User: The target is a DUF7344 domain-containing protein from Natrialbaceae.

Target sequence: MRRCPIVDRDGVERCTCMVSDVFRLLANDRRRAVVAALEDAENDWRSVDELCKQVGTRTNTSPESAAVELHHIHLPQLEDCGVIEYDAASESVRYYHCELVSKVLTAVETSTTDCRLG

Starting antibody Fv, numbered sequentially along each chain: VH: QVQLVQSGAEVKKPGSSVKVSCKASGGTVTNLIIHWVRQAPGQGLEWIGRINLSLGSTNYNQKFKGRATITADKSTSTAYMELSSLRSEDTAVYYCARYGPPFGDGQDYWGQGTLVTVSS VL: QIQLTQSPSSLSASVGDRVTITCSASSSVSRIYWYQQKPGKAPKAWIYYTSNLASGVPSRFSGSGSGTDYTLTISSLQPEDFATYYCQQVTYDDFTFGGGTKVEIK

Predicted structure:
């Protein structure tokens, strides 16, 4: 059984995603934008407001539209997979780096292009 | 440093409404969520609701739905909590707070509190 | 809606004592925060996510628990620790506090 190992700040191994779960997680264009924004953060956490702005910029959508999708679709799925922890009281997200996630995102970015009619 | 400054104490009659303000100032603001919490004399803390100052979205304690209205003015970084149909048991100190995320510096910020007294 | 029951509601203790405060939830919760409040002052975040001390909190404080049962422990009580402590659960729409535990000087 192949898994994406994550070791948190306290040295506890958080290996909750299987390889198939990582690919299922990253099969969505907007969810890849969410994870890319988290990967680019200077620290390992981000407010939802900041994340919404960054995702909106990456996807050319309003921060308000990004917030709806984030709260109802993307954050729950990312948390279920163990890639993030969400703090509802402060609306903040902690990101847990997984090498497999990073490499899949890089492969998508370096191996594909935007196609306008072809 | 971030500071939350609340409006002054109020004395109200039963059946009326009160609107308390909470203005955020100073420091770097990385979290735009304001919670409202009250504490009756000699009693514990009671969560009323919260608002995202940027998006305007709100959540309320079910106990206060229908009586509490939380709003914001993003341009002045001010949140408001209005409580209607006041009763004597609404006498309390009302706090606004920005909870610190456990991931960041962990620093929470609380207003000084606003005493609302409801008496006939 | 989840109810939090703190126990005891008050206690008297001497400097140097070990103090344990409990917080019981009516159904399983994943996250408990703890707050300290001194008379006439606003509450202050003390412990996040069951066991993580907030910035500036002395190491004599600890938190533990899971499911429905959580504790805050002070290993050796100091004069500045006399206060009321509240637990809080955090869910999507519900941020309920416990009733509080007042720690008084003996």

Advisor: All structures and binding outcomes discussed here are computed rather than measured.

User: Is light V90A likely to harm binding?

Advisor: No, it is predicted to be neutral. Shortening this CDR-L3 side chain gives up packing on target A89, and heavy R50 loses contacts with target A88 and E91. Light Y92 gains packing on target H71 and H72, which may compensate. The starting design remains the parent, the best design so far.

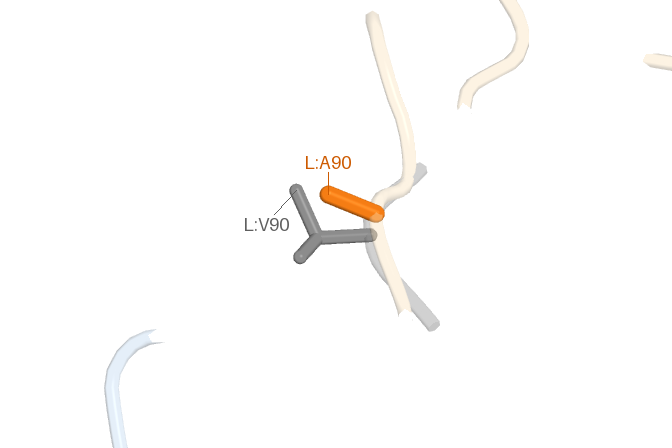
Light V90A is shown with the old binder laid onto the new pose, the old side chain gray and the new orange; target residues, blue in close-ups, are too distant to appear. In every panel, a dashed line is a polar contact in that particular model; the text counts only contacts that most of the models share.

User: Would dropping heavy I33V mean missing a better binder?

Advisor: Yes, keep it; predicted binding is far better. In CDR-H1, I33 rests against target E91, while the smaller V33 meets both S90 and E91. Heavy S54 and L55 now pack against target D49, which loses its hydrogen bond to heavy N52. Removing a little bulk probably lets these loops settle more snugly. This candidate becomes the parent.

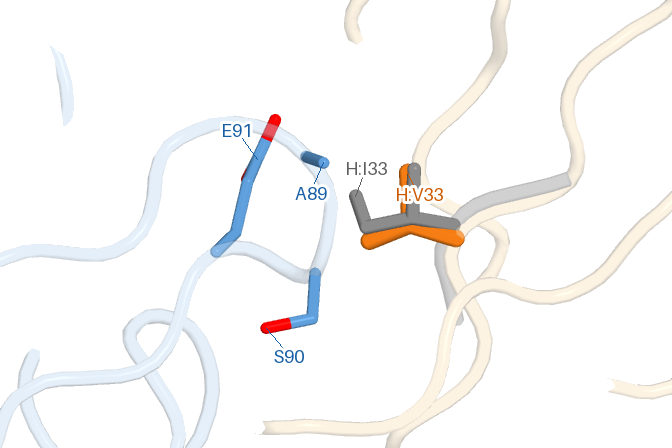
Heavy I33V is shown with target A89, S90 and E91.

User: Does light Y49Q improve binding?

Advisor: No, modelled binding is neither better nor worse. The CDR-L2 tyrosine lies against target R9, E85 and D87 and hydrogen-bonds to D87, whereas glutamine only grazes that patch. New packing of light Y33 and V90 on target A89 may offset the loss. The parent stays.

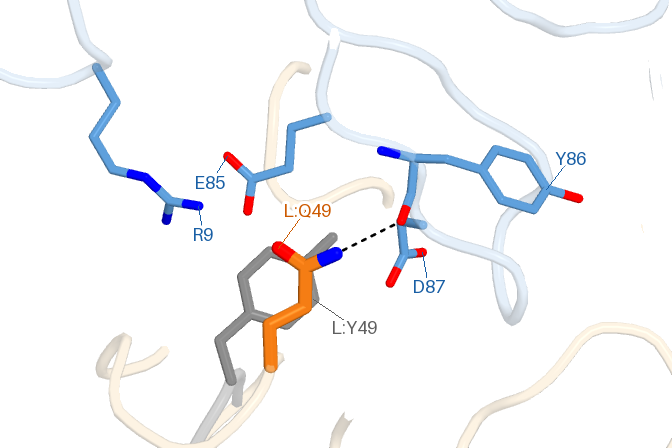
Light Y49Q is shown with target R9, E85, Y86 and D87.

User: Is it correct that heavy N52R outperforms the parent?

Advisor: No, it is predicted to underperform by a wide margin. N52 in CDR-H2 hydrogen-bonds to target E91. Arginine could in principle pair with that acid, but the candidate has no reliably modelled binding position. Perhaps the long side chain does not fit, so N52 stays.

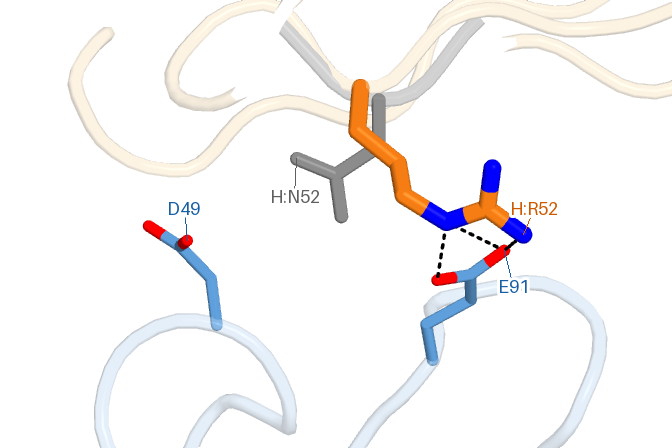
Heavy N52R is shown with target D49 and E91.

User: Is heavy T30S likely to be harmful?

Advisor: No, the expected effect is neutral. This CDR-H1 threonine has no consistent contact, and serine merely brushes target D49, so the lost methyl group seems unimportant. The parent is unchanged.

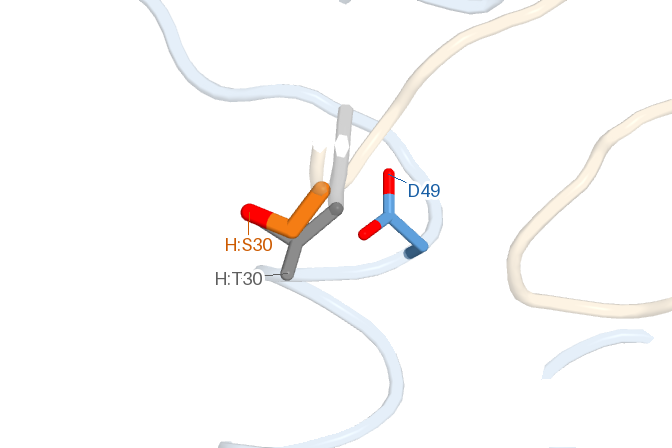
Heavy T30S is shown with target D49.

User: I'm tempted to drop the candidate combining heavy N31K and heavy G104Y. Would I miss a better binder?

Advisor: No, drop it; predicted binding declines. In CDR-H1, K31 trades a hydrogen bond to target E50 for a salt bridge and packs against target D49 and E50. In CDR-H3, Y104 lies against target W45, which glycine hardly reaches. These added contacts do not explain the decline, and neither replacement can be blamed alone.

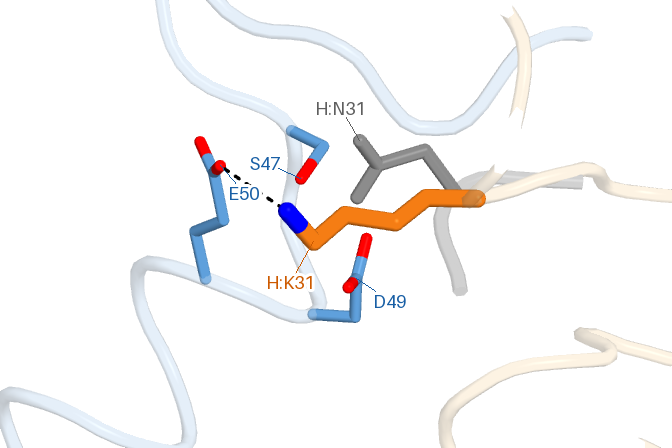
Heavy N31K is shown with target S47, D49 and E50.

User: Is light V90A an improvement now that the parent carries heavy V33?

Advisor: No, computed binding is again about level. Valine only skims target A89 here, and alanine skims A88 and A89. As before, light Y92 gains target H71 and H72, while heavy R50 loses its hydrogen bond to the target A88 backbone and its packing on E91. The parent keeps valine.

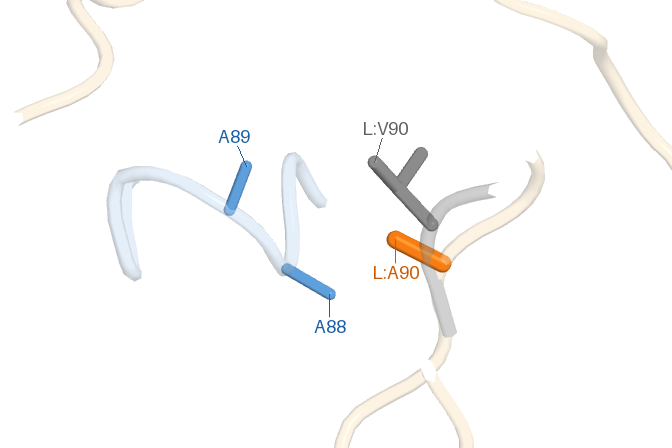
Light V90A is shown with target A88 and A89.

User: Is it fair to say that heavy S54K outperforms the parent?

Advisor: No, it underperforms in the predictions and is set aside. The CDR-H2 lysine retains serine's packing on target D49 and adds a salt bridge. However, despite some gains elsewhere, heavy F103 loses its packing on target D87, S92 and V93. That shift may cost more than the charge pair earns.

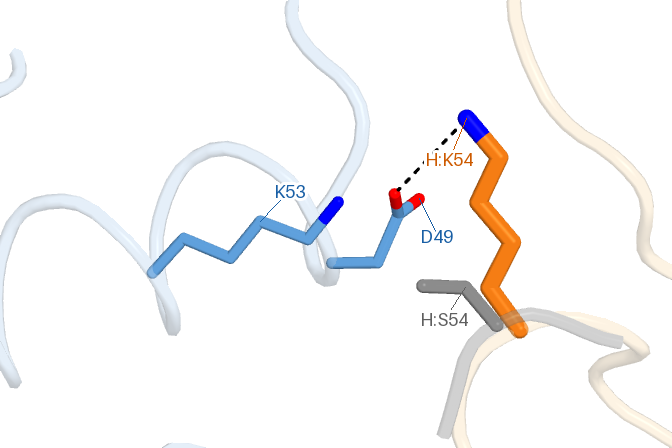
Heavy S54K is shown with target D49 and K53.

User: Is heavy P101N likely to hurt binding?

Advisor: No, it is predicted to help. In CDR-H3, asparagine preserves proline's contact with target W45 and adds a hydrogen bond to target S92, on a strand. Proline cannot donate hydrogen bonds and restricts the backbone, so either polarity or added freedom may contribute. This candidate becomes the parent.

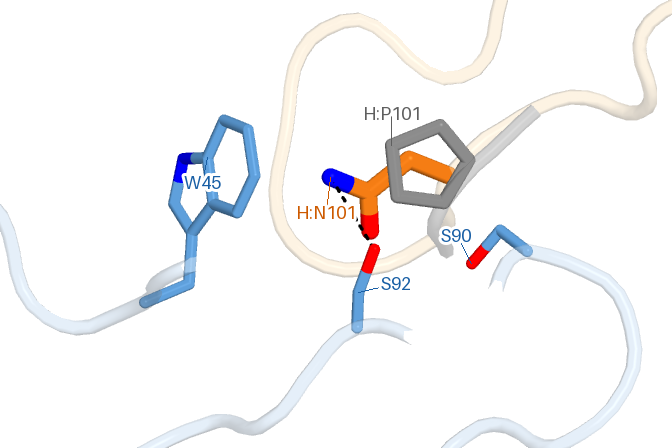
Heavy P101N is shown with target W45, S90 and S92.

User: Would skipping heavy F103Q together with light F95W cost me a better binder?

Advisor: No, skip it; predicted binding falls steeply. Heavy F103 spreads across target W45, E85, D87, S92, V93 and R94, while light F95 covers target A88 and A89. With both replaced, no dependable pose emerges. Losing the first ring or enlarging the second could spoil the fit, but their effects cannot be separated.

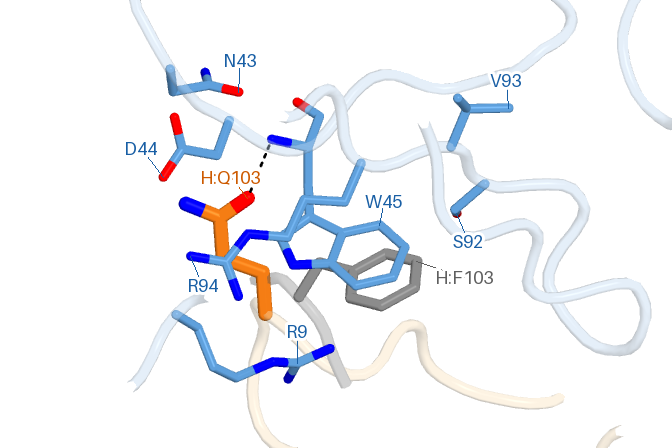
Heavy F103Q is shown with target R9, N43, D44, W45, S92, V93 and R94.

User: Does heavy L32P represent an improvement?

Advisor: No, expected binding is about the same. The CDR-H1 leucine has no stable contact, whereas proline packs against target D49. Heavy N31 shifts its packing from target D49 to S90, heavy V33 leaves S90, and heavy N101 loses its hydrogen bond to target S92. The changes appear to cancel, and the parent stays.

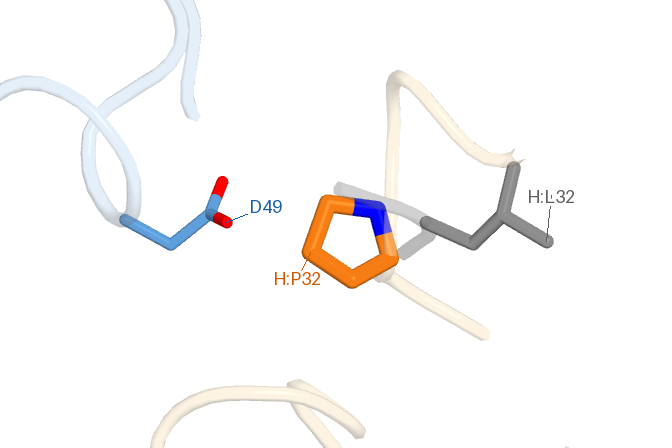
Heavy L32P is shown with target D49.

User: Is it correct that heavy G104E beats the parent?

Advisor: No, its predicted binding is far worse. Glycine lightly touches target W45, and glutamate finds no steady partner. Heavy P102 gains target W45, but heavy N101 loses target W45 and S92, and heavy F103 loses target E85. A charged side chain in place of flexible glycine plausibly unsettles CDR-H3. Glycine stays.

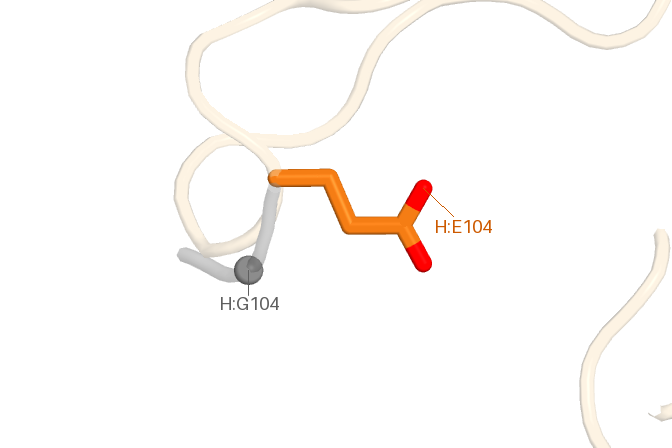
Heavy G104E is shown with the old binder laid onto the new pose and no target residue near enough to draw.

User: Is heavy S54E combined with light V90R likely to be harmful?

Advisor: No, the pair is predicted to be beneficial. Heavy E54 still packs against target D49, despite their like charges, and adds a salt bridge to target K53 on the same helix. Light R90 rests on target A89, as valine does in the parent.

Elsewhere, hydrogen bonds form from the heavy F103 backbone to target W45 and from light Y49 to target E85. Heavy N101 moves its packing from target W45 to S90, and heavy R50 loses some contacts. The new salt bridge may help, but neither replacement is tested alone. Both enter the parent.

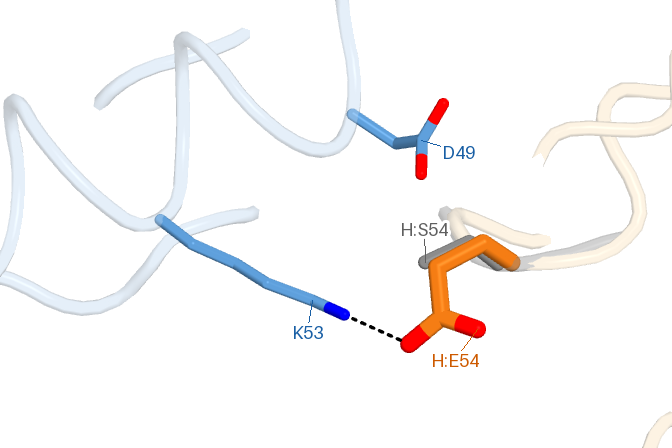
Heavy S54E is shown with target D49 and K53.

User: On this parent, would dropping heavy G104E mean missing a better binder?

Advisor: No, drop it; modelled binding declines. Glutamate now packs against target W45, which glycine only grazes, but heavy F103 loses its backbone hydrogen bond to W45 and heavy N101 loses its packing on target S90. Again, the neighbours seem to pay for the added side chain.

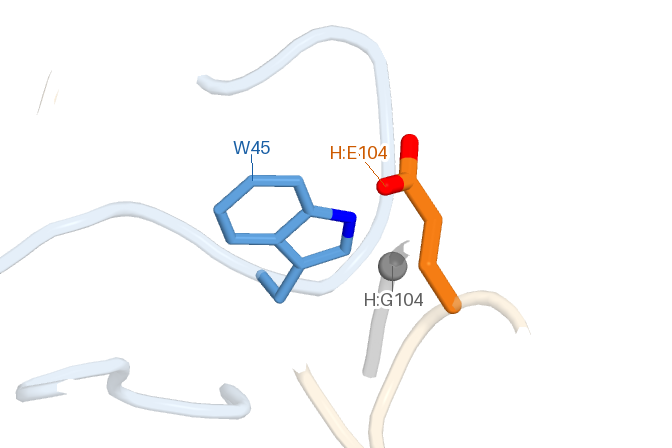
Heavy G104E is shown with target W45.

User: Which design comes out best overall?

Advisor: The one carrying heavy I33V, S54E and P101N with light V90R. It is predicted to bind far better than the start, with moderate confidence in the modelled interface.

Its sequence: VH: QVQLVQSGAEVKKPGSSVKVSCKASGGTVTNLVIHWVRQAPGQGLEWIGRINLELGSTNYNQKFKGRATITADKSTSTAYMELSSLRSEDTAVYYCARYGNPFGDGQDYWGQGTLVTVSS VL: QIQLTQSPSSLSASVGDRVTITCSASSSVSRIYWYQQKPGKAPKAWIYYTSNLASGVPSRFSGSGSGTDYTLTISSLQPEDFATYYCQQRTYDDFTFGGGTKVEIK

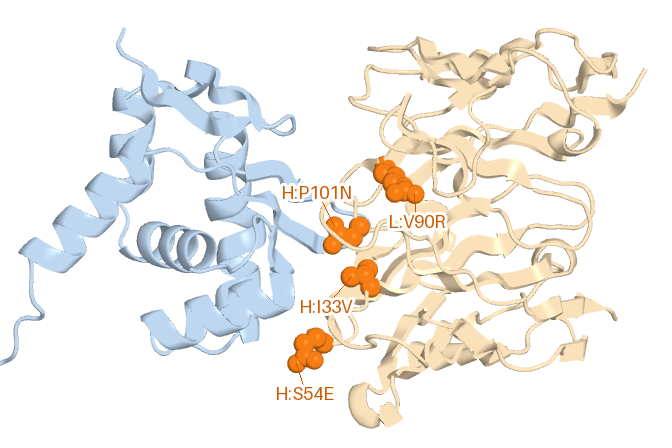
The whole final complex is shown with the target pale blue, the binder pale orange and side chains that differ from the start as orange spheres.

User: What does this target want from a binder?

Advisor: The predictions favor a close fit around the target's A88 to E91 stretch. Heavy H35, heavy Y99 and light F95 surround target A89, while heavy R50 and N52 offer target E91 a salt bridge and a hydrogen bond. Beside them, heavy 33 does far better as compact valine than as isoleucine.

On the target's strands, the favored design lays aromatic heavy F103 across the W45 patch, with polar asparagine at heavy 101 and glycine at heavy 104. It also places an acid at heavy 54 near target K53, though that is supported only alongside light R90. Heavy 30 and 32 and light 49 and 90 tolerate the replacements tried.

The predictions argue against arginine at heavy 52, lysine at heavy 54 and glutamate at heavy 104, and against pairing heavy N31K with G104Y or heavy F103Q with light F95W. Adding positive charge beside this target's acids is not enough, and a new contact appears worthwhile only if the surrounding interface holds together.